# A nanobody on a YlmC/YmxH sporulation protein

The target was a YlmC/YmxH family sporulation protein from Eubacteriales, possibly just one domain of it: MRFWELSNKDVINCKNGHRLGCVGDLEIDVCKLCITDFYVPTGGKYCGCLGKKSEYKIPVGAVIRIGVDSILVDIDEKKCLVK

The starting binder was a 124-residue nanobody: QVQLQESGGGLVQTGGSLRLSCKASGRTSGSYDMAWSRQAPGKQREFVASIFVSDGIPYYSGSVKGRFTVSRDNAKETVYLQMNDLKPEDSAVYYCAAWRRVDSGYDYYYETYWGRGTQVTVSS

The site lay across several target strands and their neighboring loops. The nanobody's CDR3 covered the target's D10, I12 and G17 and reached out to K45 and Y46. CDR2 gathered around the target's R65, near L72, while the framework met its C14–N16 loop, I64 and D74. Numbering runs sequentially along each chain, without an antibody scheme.

All structures and outcomes here are model predictions, and none was checked in an experiment. Each mutant was built on the best design so far, called the working design, and compared with it.

## CDR2 and the CDR3 aromatics

The first mutant, S50N with I57L and A97G, was predicted to be deleterious. In CDR2, S50 and I57 had only grazed the target's R65, while A97 in CDR3 lay lightly against the target's C14, N16 and G17. The mutant could not be placed reliably on the target, and such faint contacts do not explain why.

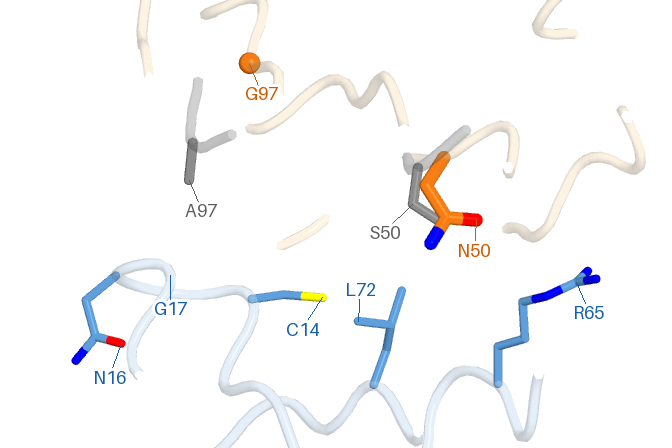
S50N and A97G near the target's C14, N16, G17, R65 and L72, with old side chains in gray, new ones in orange and target residues in blue. These views use one predicted model apiece and draw its polar contacts as dashes; the discussion ignores those that don't recur across predictions.

Y110W, in CDR3, was predicted to be neutral. Like tyrosine, tryptophan hydrogen-bonded to the target's D10 and packed against D10 and I12, but it traded R19 for D69 and S70. The binder's R101 gained a salt bridge to the target's D69, while its R45 lost some contact with the target's K15. Gains and losses may have canceled, and the swap was not kept.

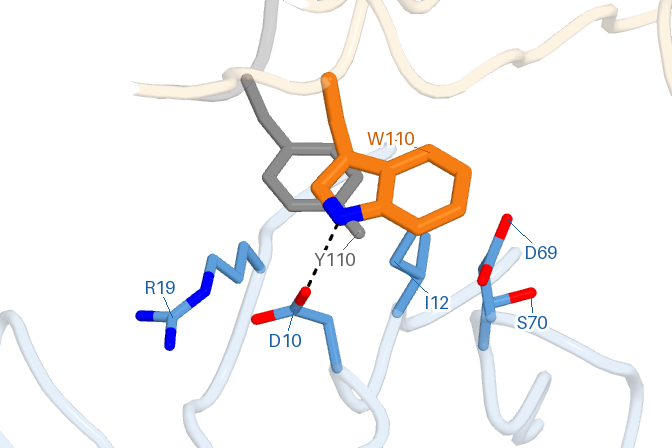
Y110W beside the target's D10, I12, R19, D69 and S70.

The calculation disfavored Y59G. This CDR2 tyrosine had rested on the target's R65, and with glycine no dependable binding mode emerged. Arginine's long side chain makes a good surface for a ring, so losing that cover was a plausible cause, as was added backbone flexibility.

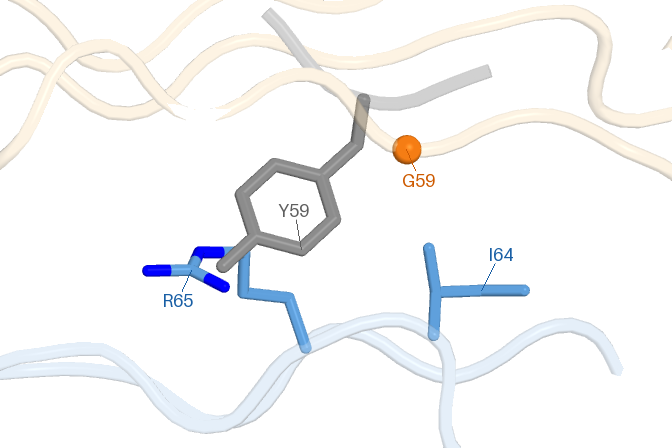
Y59G next to the target's I64 and R65.

Combining D107Y, Y108W and T112L in CDR3 gave a poorer predicted binder. D107 had formed a salt bridge with the target's K45 and a hydrogen bond with Y46. The binder's Y108 had hydrogen-bonded to the target's D10, and T112 had touched its G17. The mutant's placement was uncertain, and no single swap could be blamed.

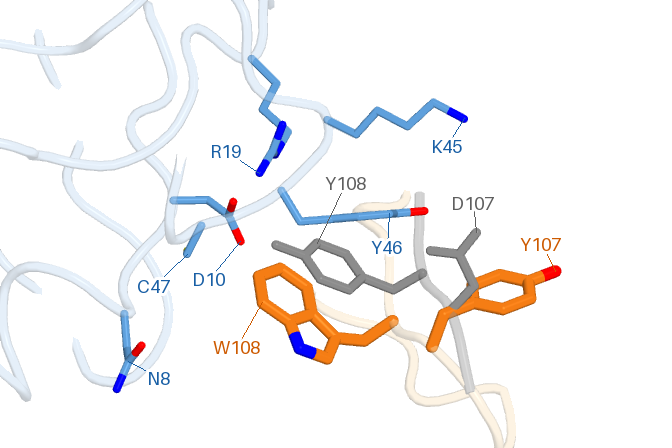
D107Y and Y108W near the target's D10, R19, K45 and Y46.

W99F was predicted to be tolerated, with no real gain. The CDR3 tryptophan had packed on the target's I12 and L72, whereas phenylalanine met H18 in a different binding orientation. The tie therefore did not show that a smaller ring could do the same job, and W99 stayed.

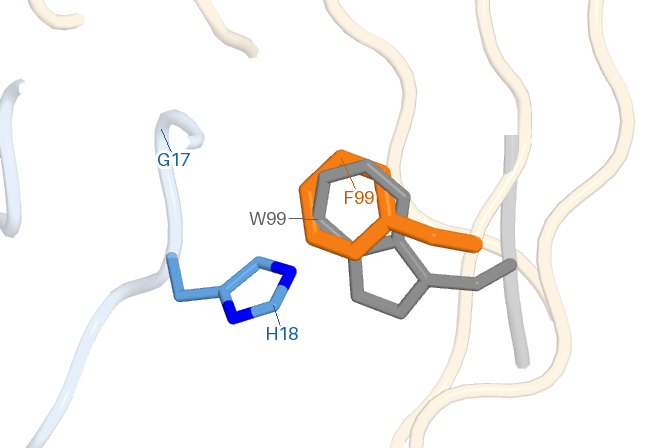
W99F by the target's G17 and H18, with the old binder laid onto the new pose.

Together, D55S, W99Y and Y108R were predicted to be damaging, and the model found no convincing complex. The swaps removed CDR2's salt bridge from D55 to the target's R65, shrank the ring over its I12 and L72, and replaced a tyrosine that bonded to its D10. Any of these could have contributed.

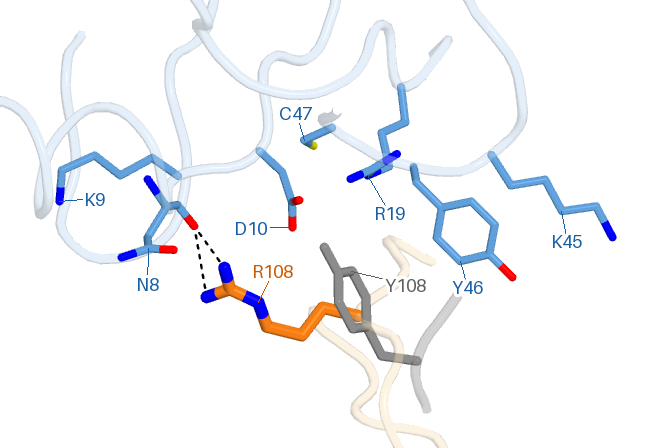
Y108R among the target's D10, R19, K45 and Y46.

## Around the target's C14, D10 and R65

A35T, in CDR1, left the prediction about where it was. Alanine had just brushed the target's C14, and threonine just brushed N16, with the nanobody docked differently. Neither side chain offered much to the interface, and the working design was unchanged.

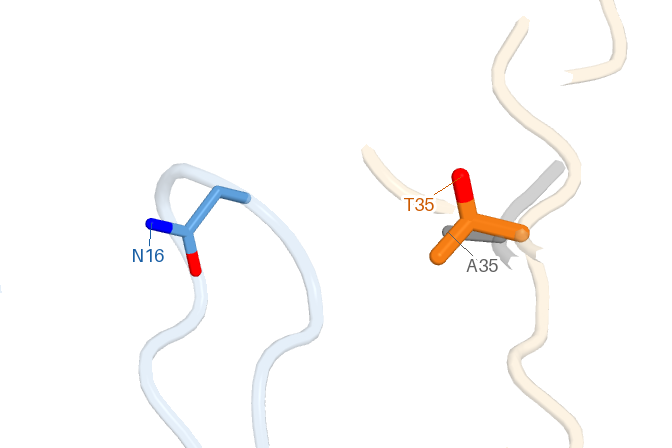
A35T near the target's N16, with the old binder laid onto the new pose.

Y110N was expected to be a weaker binder. Tyrosine had both hydrogen-bonded to the target's D10 and covered I12 and R19, and without it the complex became uncertain. Asparagine can donate hydrogen bonds too, but it is short and has no ring. Since tryptophan had been tolerated, reach and a broad packing surface probably mattered here.

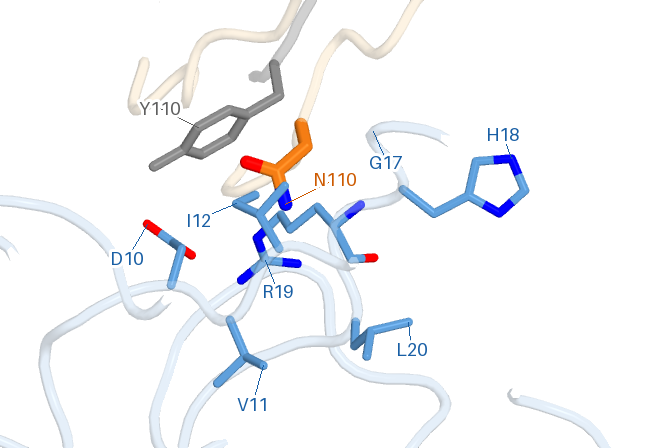
Y110N near the target's D10, I12 and R19, with the mutant laid onto the earlier pose.

D55F was also disfavored by the calculation, and yielded no trustworthy pose. Phenylalanine could not replace aspartate's salt bridge to the target's R65. Either the lost charge or a bulky, greasy ring in this CDR2 turn could have been responsible.

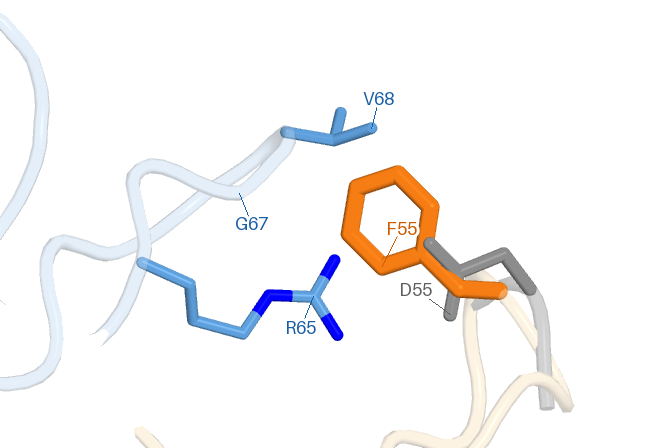
D55F near the target's R65, G67 and V68, with the mutant laid onto the earlier pose.

The trio S54R, A97E and Y110H was predicted to be deleterious. S54 had hardly touched the target's V68, and A97 had skimmed the region around C14, so charged residues replaced small ones at both spots. Histidine also offered less surface than tyrosine for the target's D10 and I12. With no reliable structure, these effects could not be separated.

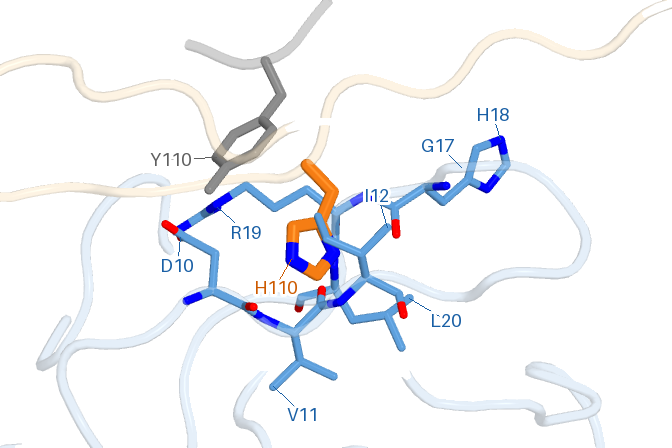
Y110H near the target's D10, I12 and R19, with the mutant laid onto the earlier pose.

D55N with D107S and Y108G made a poorer predicted binder, again without a settled placement. It gave up the acids paired with the target's R65 and K45, along with the ring on D10, so the individual costs remained unknown.

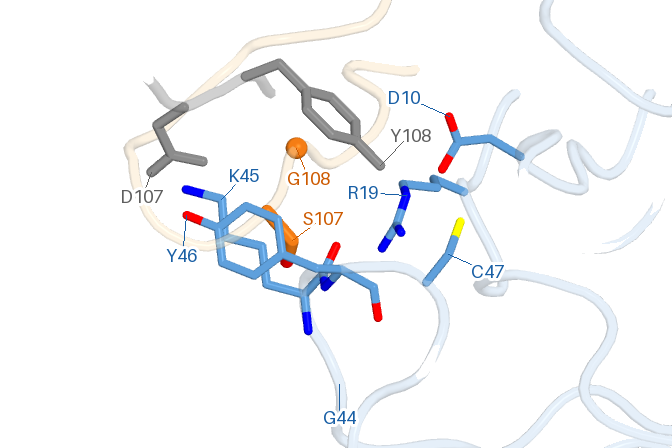
D107S and Y108G near the target's D10, K45 and Y46, with the mutant laid onto the earlier pose.

Y108A alone was predicted to be damaging. Tyrosine had packed against the target's D10 and hydrogen-bonded to it, and alanine could do neither. The model no longer placed the nanobody with confidence. This single swap suggested that Y108 was important, though it did not distinguish the ring from the hydroxyl.

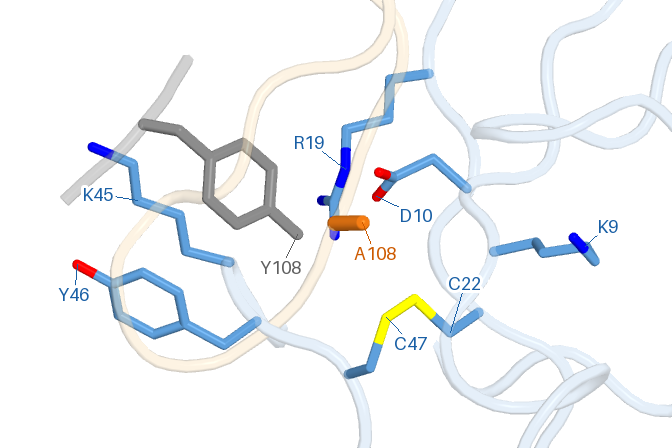
Y108A near the target's D10, R19 and Y46, with the mutant laid onto the earlier pose.

## The patch between the target's I12 and L72

T112W was predicted to be beneficial and became the working design. Threonine had touched only the target's G17. Tryptophan spread across I12, C14, G17 and L72 and hydrogen-bonded to the backbone of G17. Glycine leaves room for a large neighbor, and the ring probably helped by covering the hydrophobic surface beside it.

Elsewhere, the binder's Q44 gained a hydrogen bond to the target's D76, and S54 gained one to R65. The binder's W99 let go of the target's I12, and its R45 lost some contact with K15.

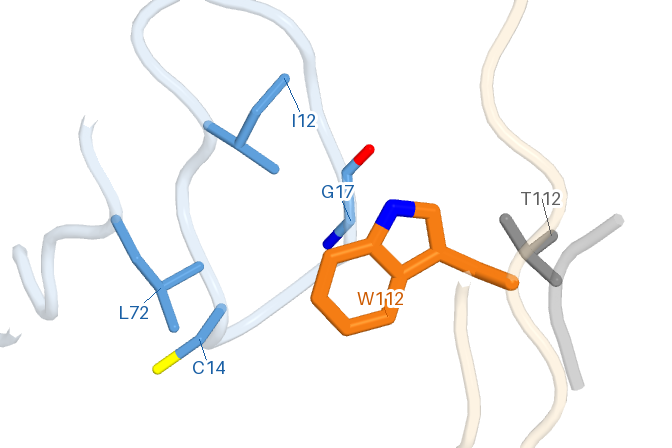
T112W against the target's I12, C14, G17 and L72, with the old binder laid onto the new pose.

S50M, R101K and Y110W together were expected to give a stronger binder, and all three were carried forward. Serine had scarcely reached the target's I64, whereas methionine packed on I64 and L72. Lysine kept arginine's salt bridge to the target's D69. W110 retained the contacts with the target's D10 and I12 and added D69 and S70, while the binder's S54 lost its hydrogen bond.

Methionine's flexible, nonpolar chain looked well suited to that surface. Still, no mutant isolated it, and Y110W had been tested alone only before W112 arrived, so the credit belonged to the set.

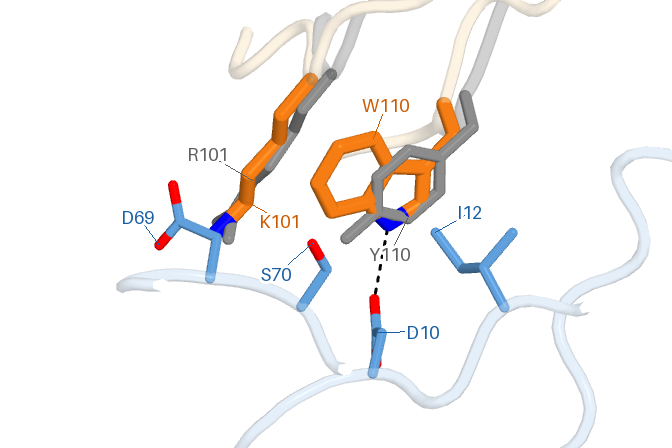
Y110W and R101K beside the target's D10, I12, D69 and S70.

## The target's R65 and the D10–S70 surface

The calculation favored F52P, which joined the working design. Phenylalanine had packed on the target's R65 and L72, and proline kept only R65. The binder's M50 shifted from the target's L72 to R65, S54 regained its hydrogen bond to R65, and D55 lost its salt bridge. Proline may have stiffened CDR2 in a useful shape, although the contacts alone do not establish that. The D55 salt bridge was evidently dispensable in this setting.

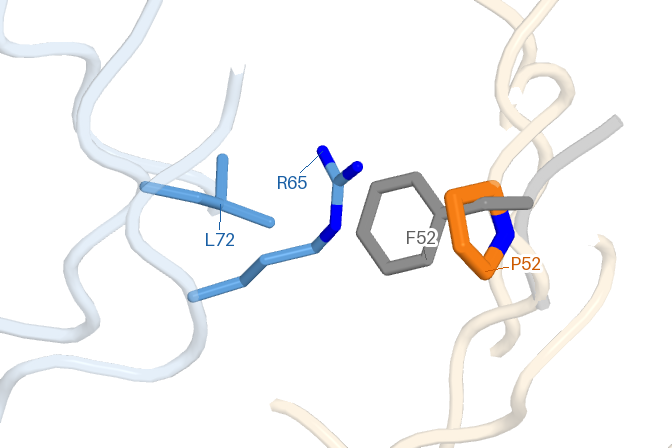
F52P next to the target's R65 and L72.

Y59F was a poorer predicted binder and was dropped. Tyrosine had by now been packing on the target's I64 as well as R65, while phenylalanine touched only R65. No hydrogen bond to the target had been seen for the hydroxyl, so it may have added reach or helped position the ring. Along with Y59G, this suggested that the whole tyrosine was useful.

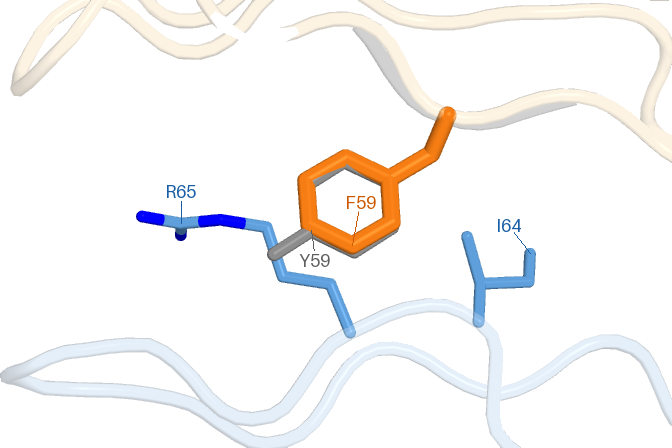
Y59F beside the target's I64 and R65.

W110D was predicted to be severely damaging, leaving no credible complex. Tryptophan had hydrogen-bonded to the target's D10 and lain across I12, D69 and S70. Aspartate removed that cover, as asparagine had earlier, and probably added repulsion from the target's D10 and D69.

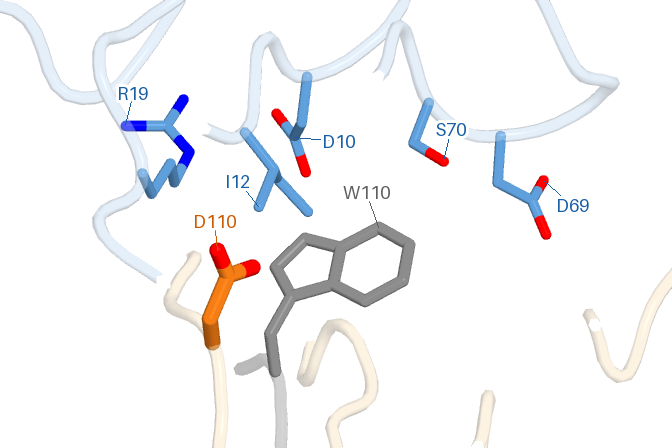
W110D among the target's D10, I12, R19, D69 and S70.

## What this target wants

The best design overall carried S50M, F52P, R101K, Y110W and T112W: QVQLQESGGGLVQTGGSLRLSCKASGRTSGSYDMAWSRQAPGKQREFVAMIPVSDGIPYYSGSVKGRFTVSRDNAKETVYLQMNDLKPEDSAVYYCAAWRKVDSGYDYYWEWYWGRGTQVTVSS

It was a far better predicted binder than the starting nanobody, and its interface was modeled with confidence.

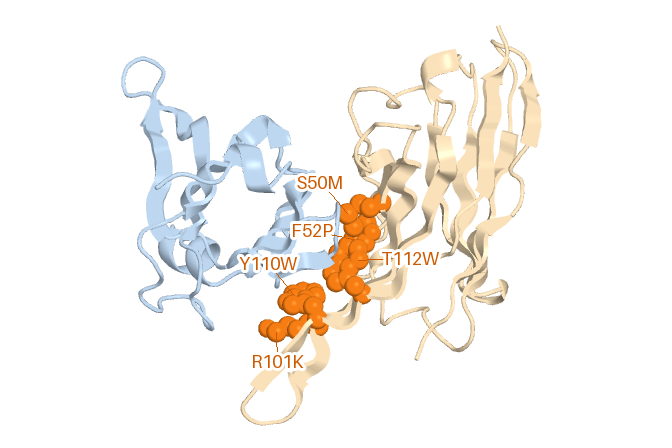
The final complex, with the target in pale blue, the binder in pale orange and side chains that differ from the start as orange spheres.

The predictions favored large aromatics in CDR3. These were tryptophan at 112 over the target's I12, C14, G17 and L72, and rings able to hydrogen-bond to its D10: tyrosine at 108 and tryptophan or tyrosine at 110. Beside them, the binder's W99 covered the target's L72, and either lysine or arginine at 101 paired with its D69.

In CDR2, the calculations preferred proline at 52 and tyrosine at 59 against the target's R65, with S54 supplying a hydrogen bond. Methionine at 50 covered the target's I64 and R65, though it was supported only as part of a set. The framework's Q44, R45, F47 and W114 completed the interface along the target's C14–N16 loop, I64, D74 and D76, but were never varied.

The predictions argued against alanine at 108, phenylalanine at 55, and trimming Y59 even by its hydroxyl. They also disfavored short polar residues at 110, above all an acid facing the target's D10 and D69.